# Mutations in a nanobody directed at an SCP2 domain-containing protein

The target is an SCP2 domain-containing protein from Actinomycetota.

Target sequence: MMSVQYRVVFKKNDEAIEGPDDADVVIRIDAKNATMNPTTAFMAGKLKAEGNTRSLFEALWSGEAEKVISQLASRP

Starting nanobody, numbered sequentially: EVQLVESGGGLVQPGRSLTLSCAASGFPISDYVMGWYRQAPGKQRELVAAIFDDLAYYADSVKGRFTISRDNAKNSIYLQMNSLRPEDTALYYCAALDLVTQYSYWGQGTQVTVSS

Co-folded model of the target and the binder:
């Protein structure tokens, strides 16, 4: 099973993070875009990914990315 | 020059099937995320299905009815649309996402109309 780290960015030096630092792919999105469908956000260049491309699409197309990003964006 | 040409649209009755084709030129589709989008009048364009490597995505509204496939030798993708409903009426676009630049190339679209 491939591992994923998610980062939701609220402002410079203010990120909510889920997942290991040595993940196979790191997914980053600004909090203002966190309600977008993550695949749509990736296609529009608003969701960035670094690492394994297959792991990226497994996360996007399984529904995992939407769930985790939504949870991270809901922080107080 | 990158070009995507859709075909196979038409007017069909509910419950019938259509197959859409998208022929790509100027790039090998194996290096791209290929997809089908649709846009009904007055609505936003929505992702219907996508394919990368052996992974496929389907919107919930089409799961079990639509199948995306590709043929790398013909540099083409297809959308098999079964059990068509009036709600499937839309202009269907083929798209190719460049994974390095995240830029998307779009075809001109092919119209699918499902009506009695």
């Amino acid at each position: 099973m491939m591992s994923v780290q998610y980062r939701v960015v609220f402002k410079k030096n203010d990120e909510a993070i889920e997942g290991p630092d040595d993940a196979d792919v790191v997914i980053r999105i600004d909090a203002k875009n966190a309600t977008m469908n993550p695949t749509t956000a990736f296609m529009a260049g608003k969701l960035k990914a670094e690492g394994n491309t297959r792991s990226l699409f497994e996360a996007l197309w399984s529904g995992e990315a939407e769930k985790v990003i939504s949870q991270l964006a809901s922080r107080p | 020059e990158v070009q995507l040409v859709e075909s196979g649209g038409g007017l069909v009755q509910p419950g019938r099937s259509l197959t859409l084709s998208c022929a790509a030129s100027g790039f090998p589709i194996s290096d791209y995320v290929m997809g089908w989008y649709r846009q009904a009048p007055g609505k936003q364009r929505e992702l219907v299905a996508a394919i990368f490597d052996d992974l496929a995505y389907y919107a919930d509204s089409v799961k079990g009815r639509f199948t995306i496939s590709r043929d790398n030798a013909k540099n083409s993708i297809y959308l098999q649309m079964n059990s068509l409903r009036p709600e499937d009426t839309a202009l269907y676009y083929c798209a190719a996402l460049d994974l390095v630049t995240q830029y998307s190339y779009w075809g001109q679209g092919t119209q699918v109309t499902v009506s009695s």

All structures and binding effects described here are computed predictions, not experimental measurements.

## V33S

V33, in the binder's CDR1, rests against target F57 and W61. With serine here, the nanobody is predicted to bind worse. S33 reaches only F57, and a small polar group probably covers these aromatic rings less well. The starting sequence remains the working design.

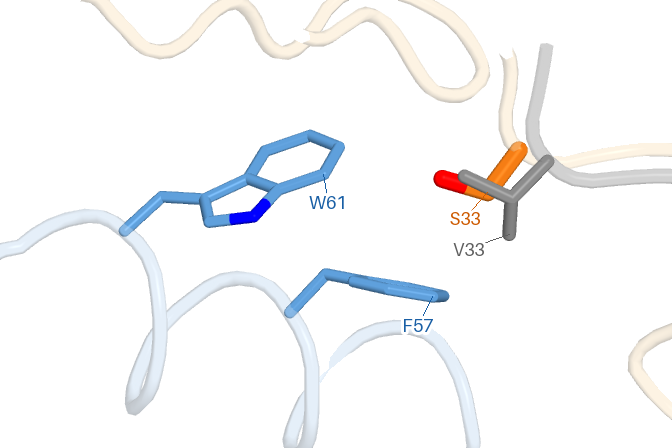
V33S beside target F57 and W61, with the old side chain gray, the new one orange and target residues blue. These views use one predicted model apiece and draw its polar contacts as dashes; the text counts only contacts that most of the models share.

## V33W+L97P

Tryptophan replaces V33, beside target F57 and W61, while proline replaces CDR3 residue L97, which contacts target F42 and M43. This variant is expected to be a far weaker binder. It cannot be placed reliably on the target, so crowding by tryptophan and loop distortion by proline are only possibilities.

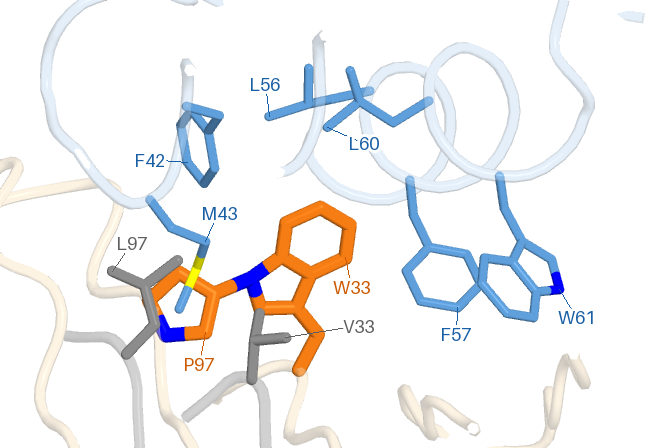
V33W+L97P with target F42, M43, F57 and W61.

## F52Y+L97I

F52 in CDR2 lies against target T53, F57 and W61, and L97 against F42 and M43. Together the mutations are expected to enhance affinity, and both enter the working design. The new residues keep the same partners, while framework Y37 gains a hydrogen bond to target T40. A subtly improved fit may be responsible, though neither mutation can be credited alone.

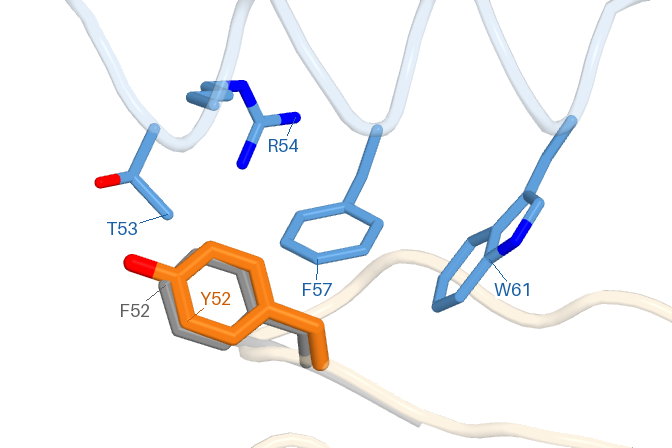
F52Y among target T53, R54, F57 and W61.

## L55M+Q102M

L55 in CDR2 contacts target R54, F57, E58 and W61. Q102 in CDR3 hydrogen-bonds to the backbone of target F42 and L47 and touches F42 and G45. The double methionine variant is predicted to bind worse. M55 keeps its partners, but M102 only leans on F42. Binder Y57 gains a hydrogen bond to target N37, whereas Y37 loses its bond and CDR3 packing thins. These losses plausibly outweigh the gain.

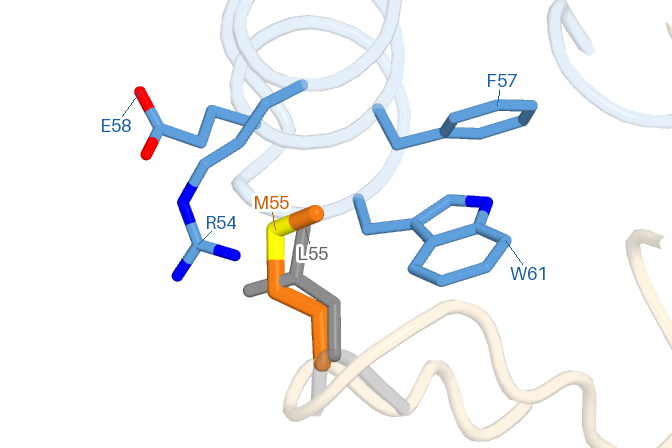
L55M with target R54, F57, E58 and W61.

## Y57V+I97Y

CDR2 residue Y57 touches target W61, and I97 meets target F42 and M43. Mutating both is expected to reduce affinity. The replacements retain those contacts, but binder Y37 loses its hydrogen bond, and Q102 loses its packing on target F42 and its bond to target L47. The bulkier Y97 may displace its neighbours, although its effect is not isolated.

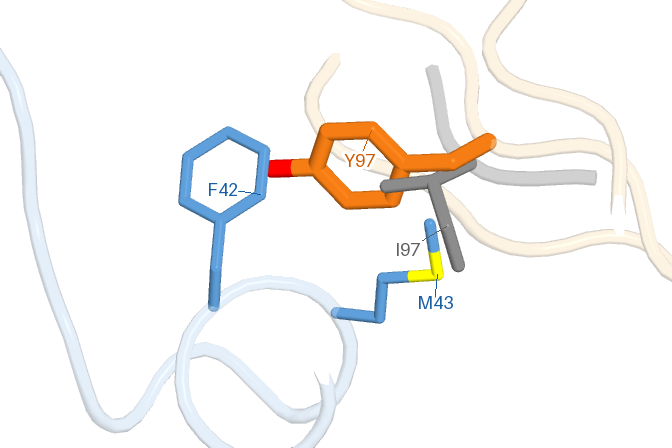
I97Y beside target F42 and M43.

## Q102Y

Tyrosine replaces the glutamine that bonds to the backbone of target F42 and L47. A weaker binder is expected. Y102 lies against F42 without either bond, which probably explains the decline. Binder Y37 again loses its hydrogen bond as Y57 gains one to target N37.

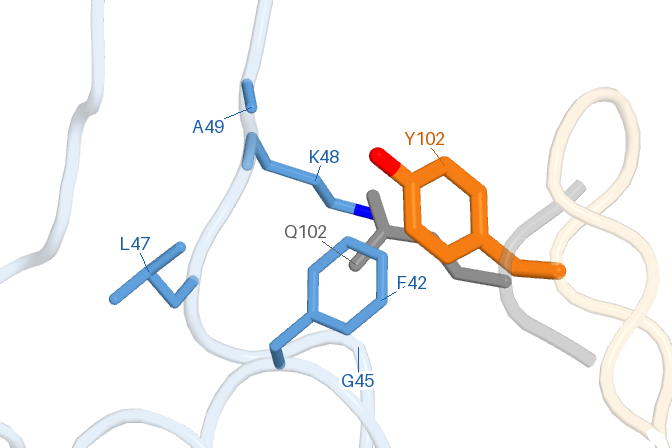
Q102Y near target F42, G45 and L47.

## Q102G

Glycine removes the Q102 side chain, which reaches target F42, G45 and L47. This variant is predicted to bind worse. G102 makes no lasting contact, and framework Y37 and L47 lose their hold on target T40, M43 and T39, suggesting that this side of the interface loosens.

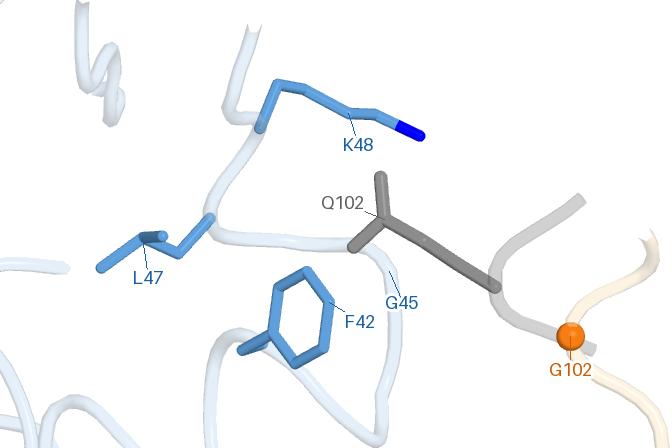
Q102G near target F42, G45 and L47.

## A56S+Q102M

A56 in CDR2 only grazes target W61, while Q102 bonds to the target backbone. The pair is expected to reduce affinity. S56 remains peripheral, and M102 contacts target F42 and M43 without hydrogen bonds. Binder Y37 loses its bond, and I97 and L99 lose some packing. Uncompensated loss of polar contacts is a likely cause.

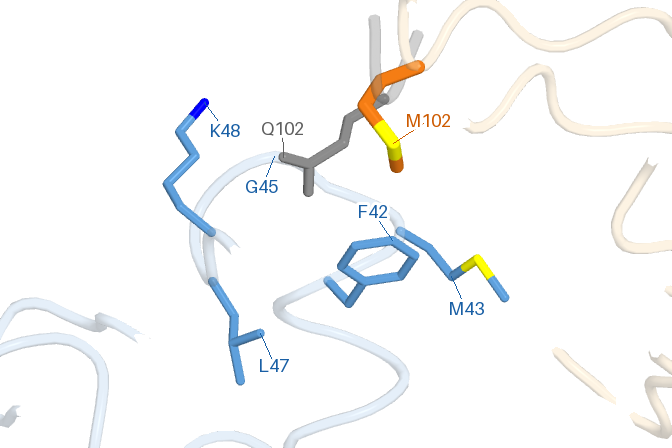
Q102M with target F42, M43, G45 and L47.

## I97K+Q102M

Lysine replaces I97, next to target F42 and M43, and methionine replaces the backbone-bonding Q102. This combination is predicted to bind better and becomes the working design. K97 touches M43 and hydrogen-bonds to its backbone, M102 rests on F42, and binder Y57 gains a bond to target N37 and contact with T39. Binder Y37 and L99 lose contacts.

Because Q102M fares worse in its other pairings, lysine probably matters here: its amine can satisfy a backbone carbonyl near the end of a target helix. I97K is not tested alone, however.

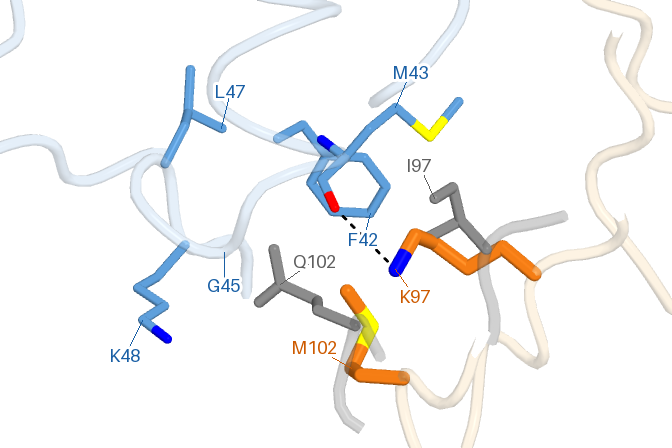
I97K+Q102M with target F42, M43, G45 and L47.

## D54L

D54 in CDR2 forms a salt bridge with target R54. Leucine here is expected to give a weaker binder. L54 finds no stable partner, and binder L55 also loses touch with R54, suggesting that the charge pair helps position the arginine.

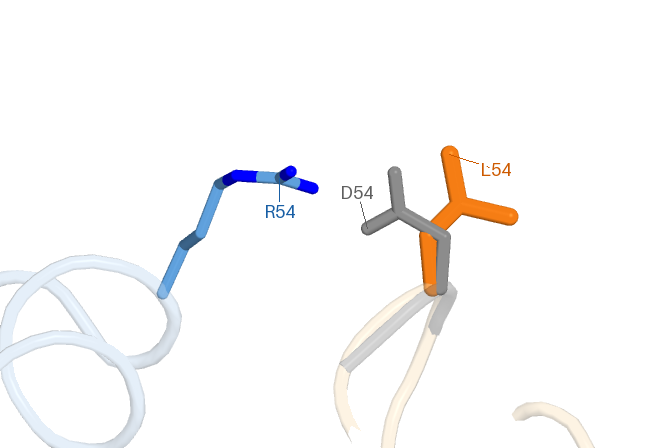
D54L beside target R54.

## Y52F+M102G

Y52 contacts target T53, F57 and W61, and M102 covers target F42. With phenylalanine and glycine in their places, the design is predicted to bind worse. F52 keeps the same partners, while G102 disengages and binder K97 gains contact with F42. The missing methionine packing is a plausible cause, though the lost hydroxyl may contribute.

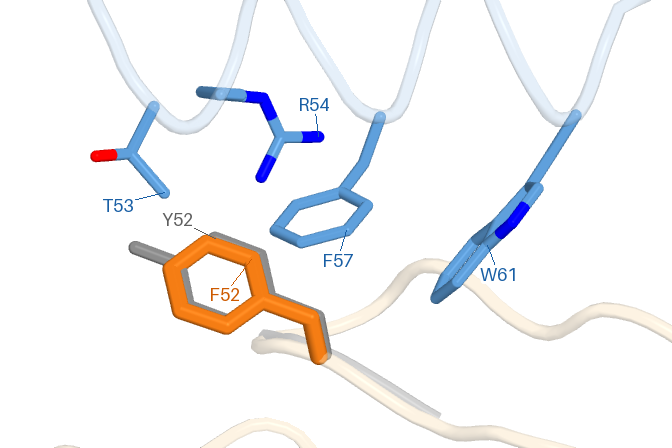
Y52F among target T53, R54, F57 and W61.

## Y52F+L55R

Y52 and L55 both lie against target F57 and W61, with L55 also reaching R54 and E58. These mutations are expected to reduce affinity sharply. No dependable bound arrangement emerges, but arginine may be poorly tolerated on an aromatic patch beside the positively charged R54.

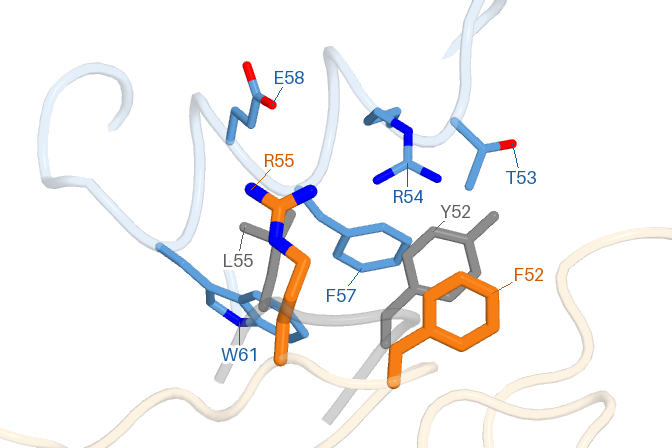
Y52F+L55R with target T53, R54, F57, E58 and W61.

## S104L

S104 in CDR3 has no persistent contact with the target. The leucine variant is expected to be a stronger binder and is carried forward. L104 reaches target M43, while binder K97 adds packing and a backbone hydrogen bond with target F42. Leucine probably extends the nonpolar cover over M43 and may steady the lysine.

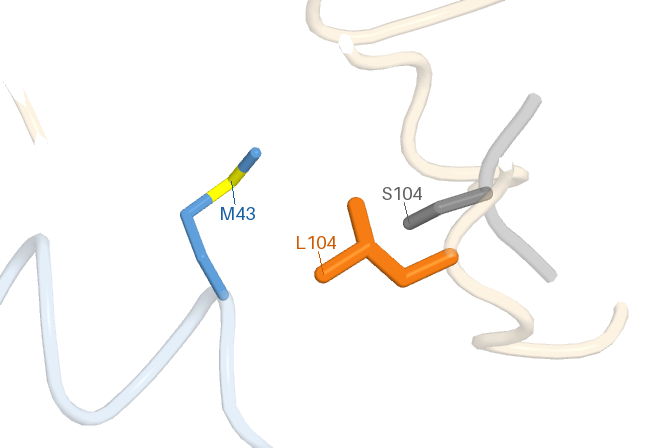
S104L beside target M43.

## L55M

L55, which meets target R54, F57, E58 and W61, now changes alone. Predicted binding is about the same, and the working design keeps leucine. M55 preserves all these contacts, suggesting that either hydrophobic side chain fits.

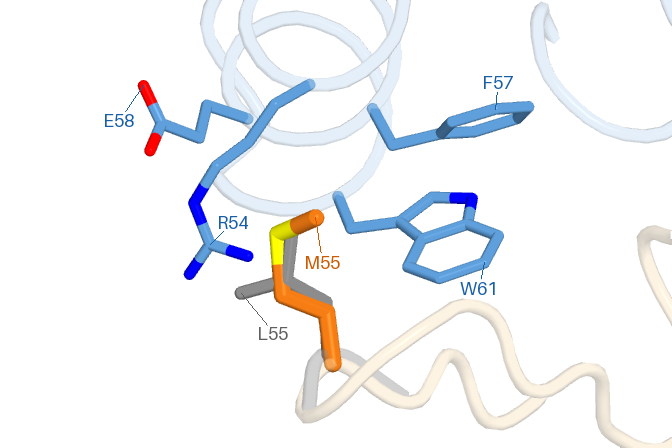
L55M among target R54, F57, E58 and W61.

## I51L+L55K

I51 in CDR2 only brushes target W61, whereas L55 spans R54, F57, E58 and W61. The variant is predicted to bind far worse. L51 makes no lasting contact, and K55 retains only W61, adding a backbone-mediated hydrogen bond. Binder V33 and Y52 both lose W61. As with arginine, a charge at position 55 probably disrupts the hydrophobic cluster, although neither charged mutation is tested alone.

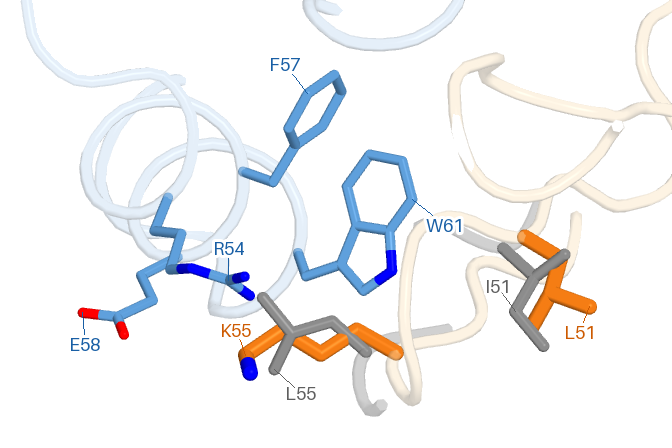
I51L+L55K with target R54, F57, E58 and W61.

## L55M+V100D

L55 sits against target R54, F57, E58 and W61, while V100 in CDR3 has no regular partner. Affinity is expected to stay essentially unchanged, and neither mutation is adopted. M55 reproduces the leucine contacts, and D100 stays unengaged, which probably explains why its charge is tolerated.

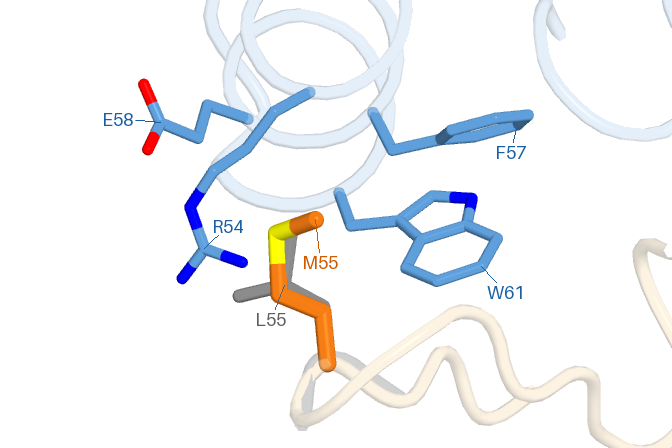
L55M beside target R54, F57, E58 and W61.

## The resulting design and the target's preferences

The best design carries F52Y+L97K+Q102M+S104L and is predicted to bind far better than the starting nanobody, with a confidently modelled interface.

Final sequence: EVQLVESGGGLVQPGRSLTLSCAASGFPISDYVMGWYRQAPGKQRELVAAIYDDLAYYADSVKGRFTISRDNAKNSIYLQMNSLRPEDTALYYCAAKDLVTMYLYWGQGTQVTVSS

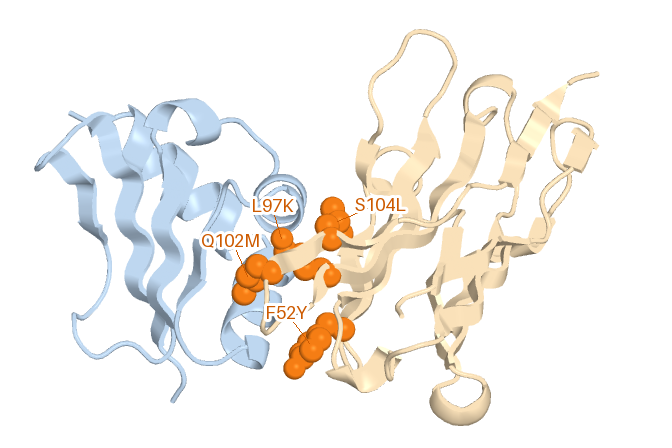
The final complex, with the target pale blue, the binder pale orange and side chains that differ from the start as orange spheres.

The predictions favor a binder that covers two largely nonpolar helical patches. Around target F57 and W61, they favor hydrophobic or aromatic side chains: V33, A50, Y52, Y57, and leucine or methionine at 55. At the margins, binder D53 and D54 pair with target R54, Y57 bonds to target N37, and framework L47 rests on target T39.

Around target F42 and M43, they favor nonpolar cover from binder Y37, L99, M102 and L104, combined with hydrogen bonds to the target backbone, supplied first by Q102 and finally by K97. They disfavor giving up those bonds without replacement, serine at 33, glycine at 102 and loss of the D54 salt bridge. The largest predicted losses come with V33W+L97P and with the pairs that put a positive charge at 55.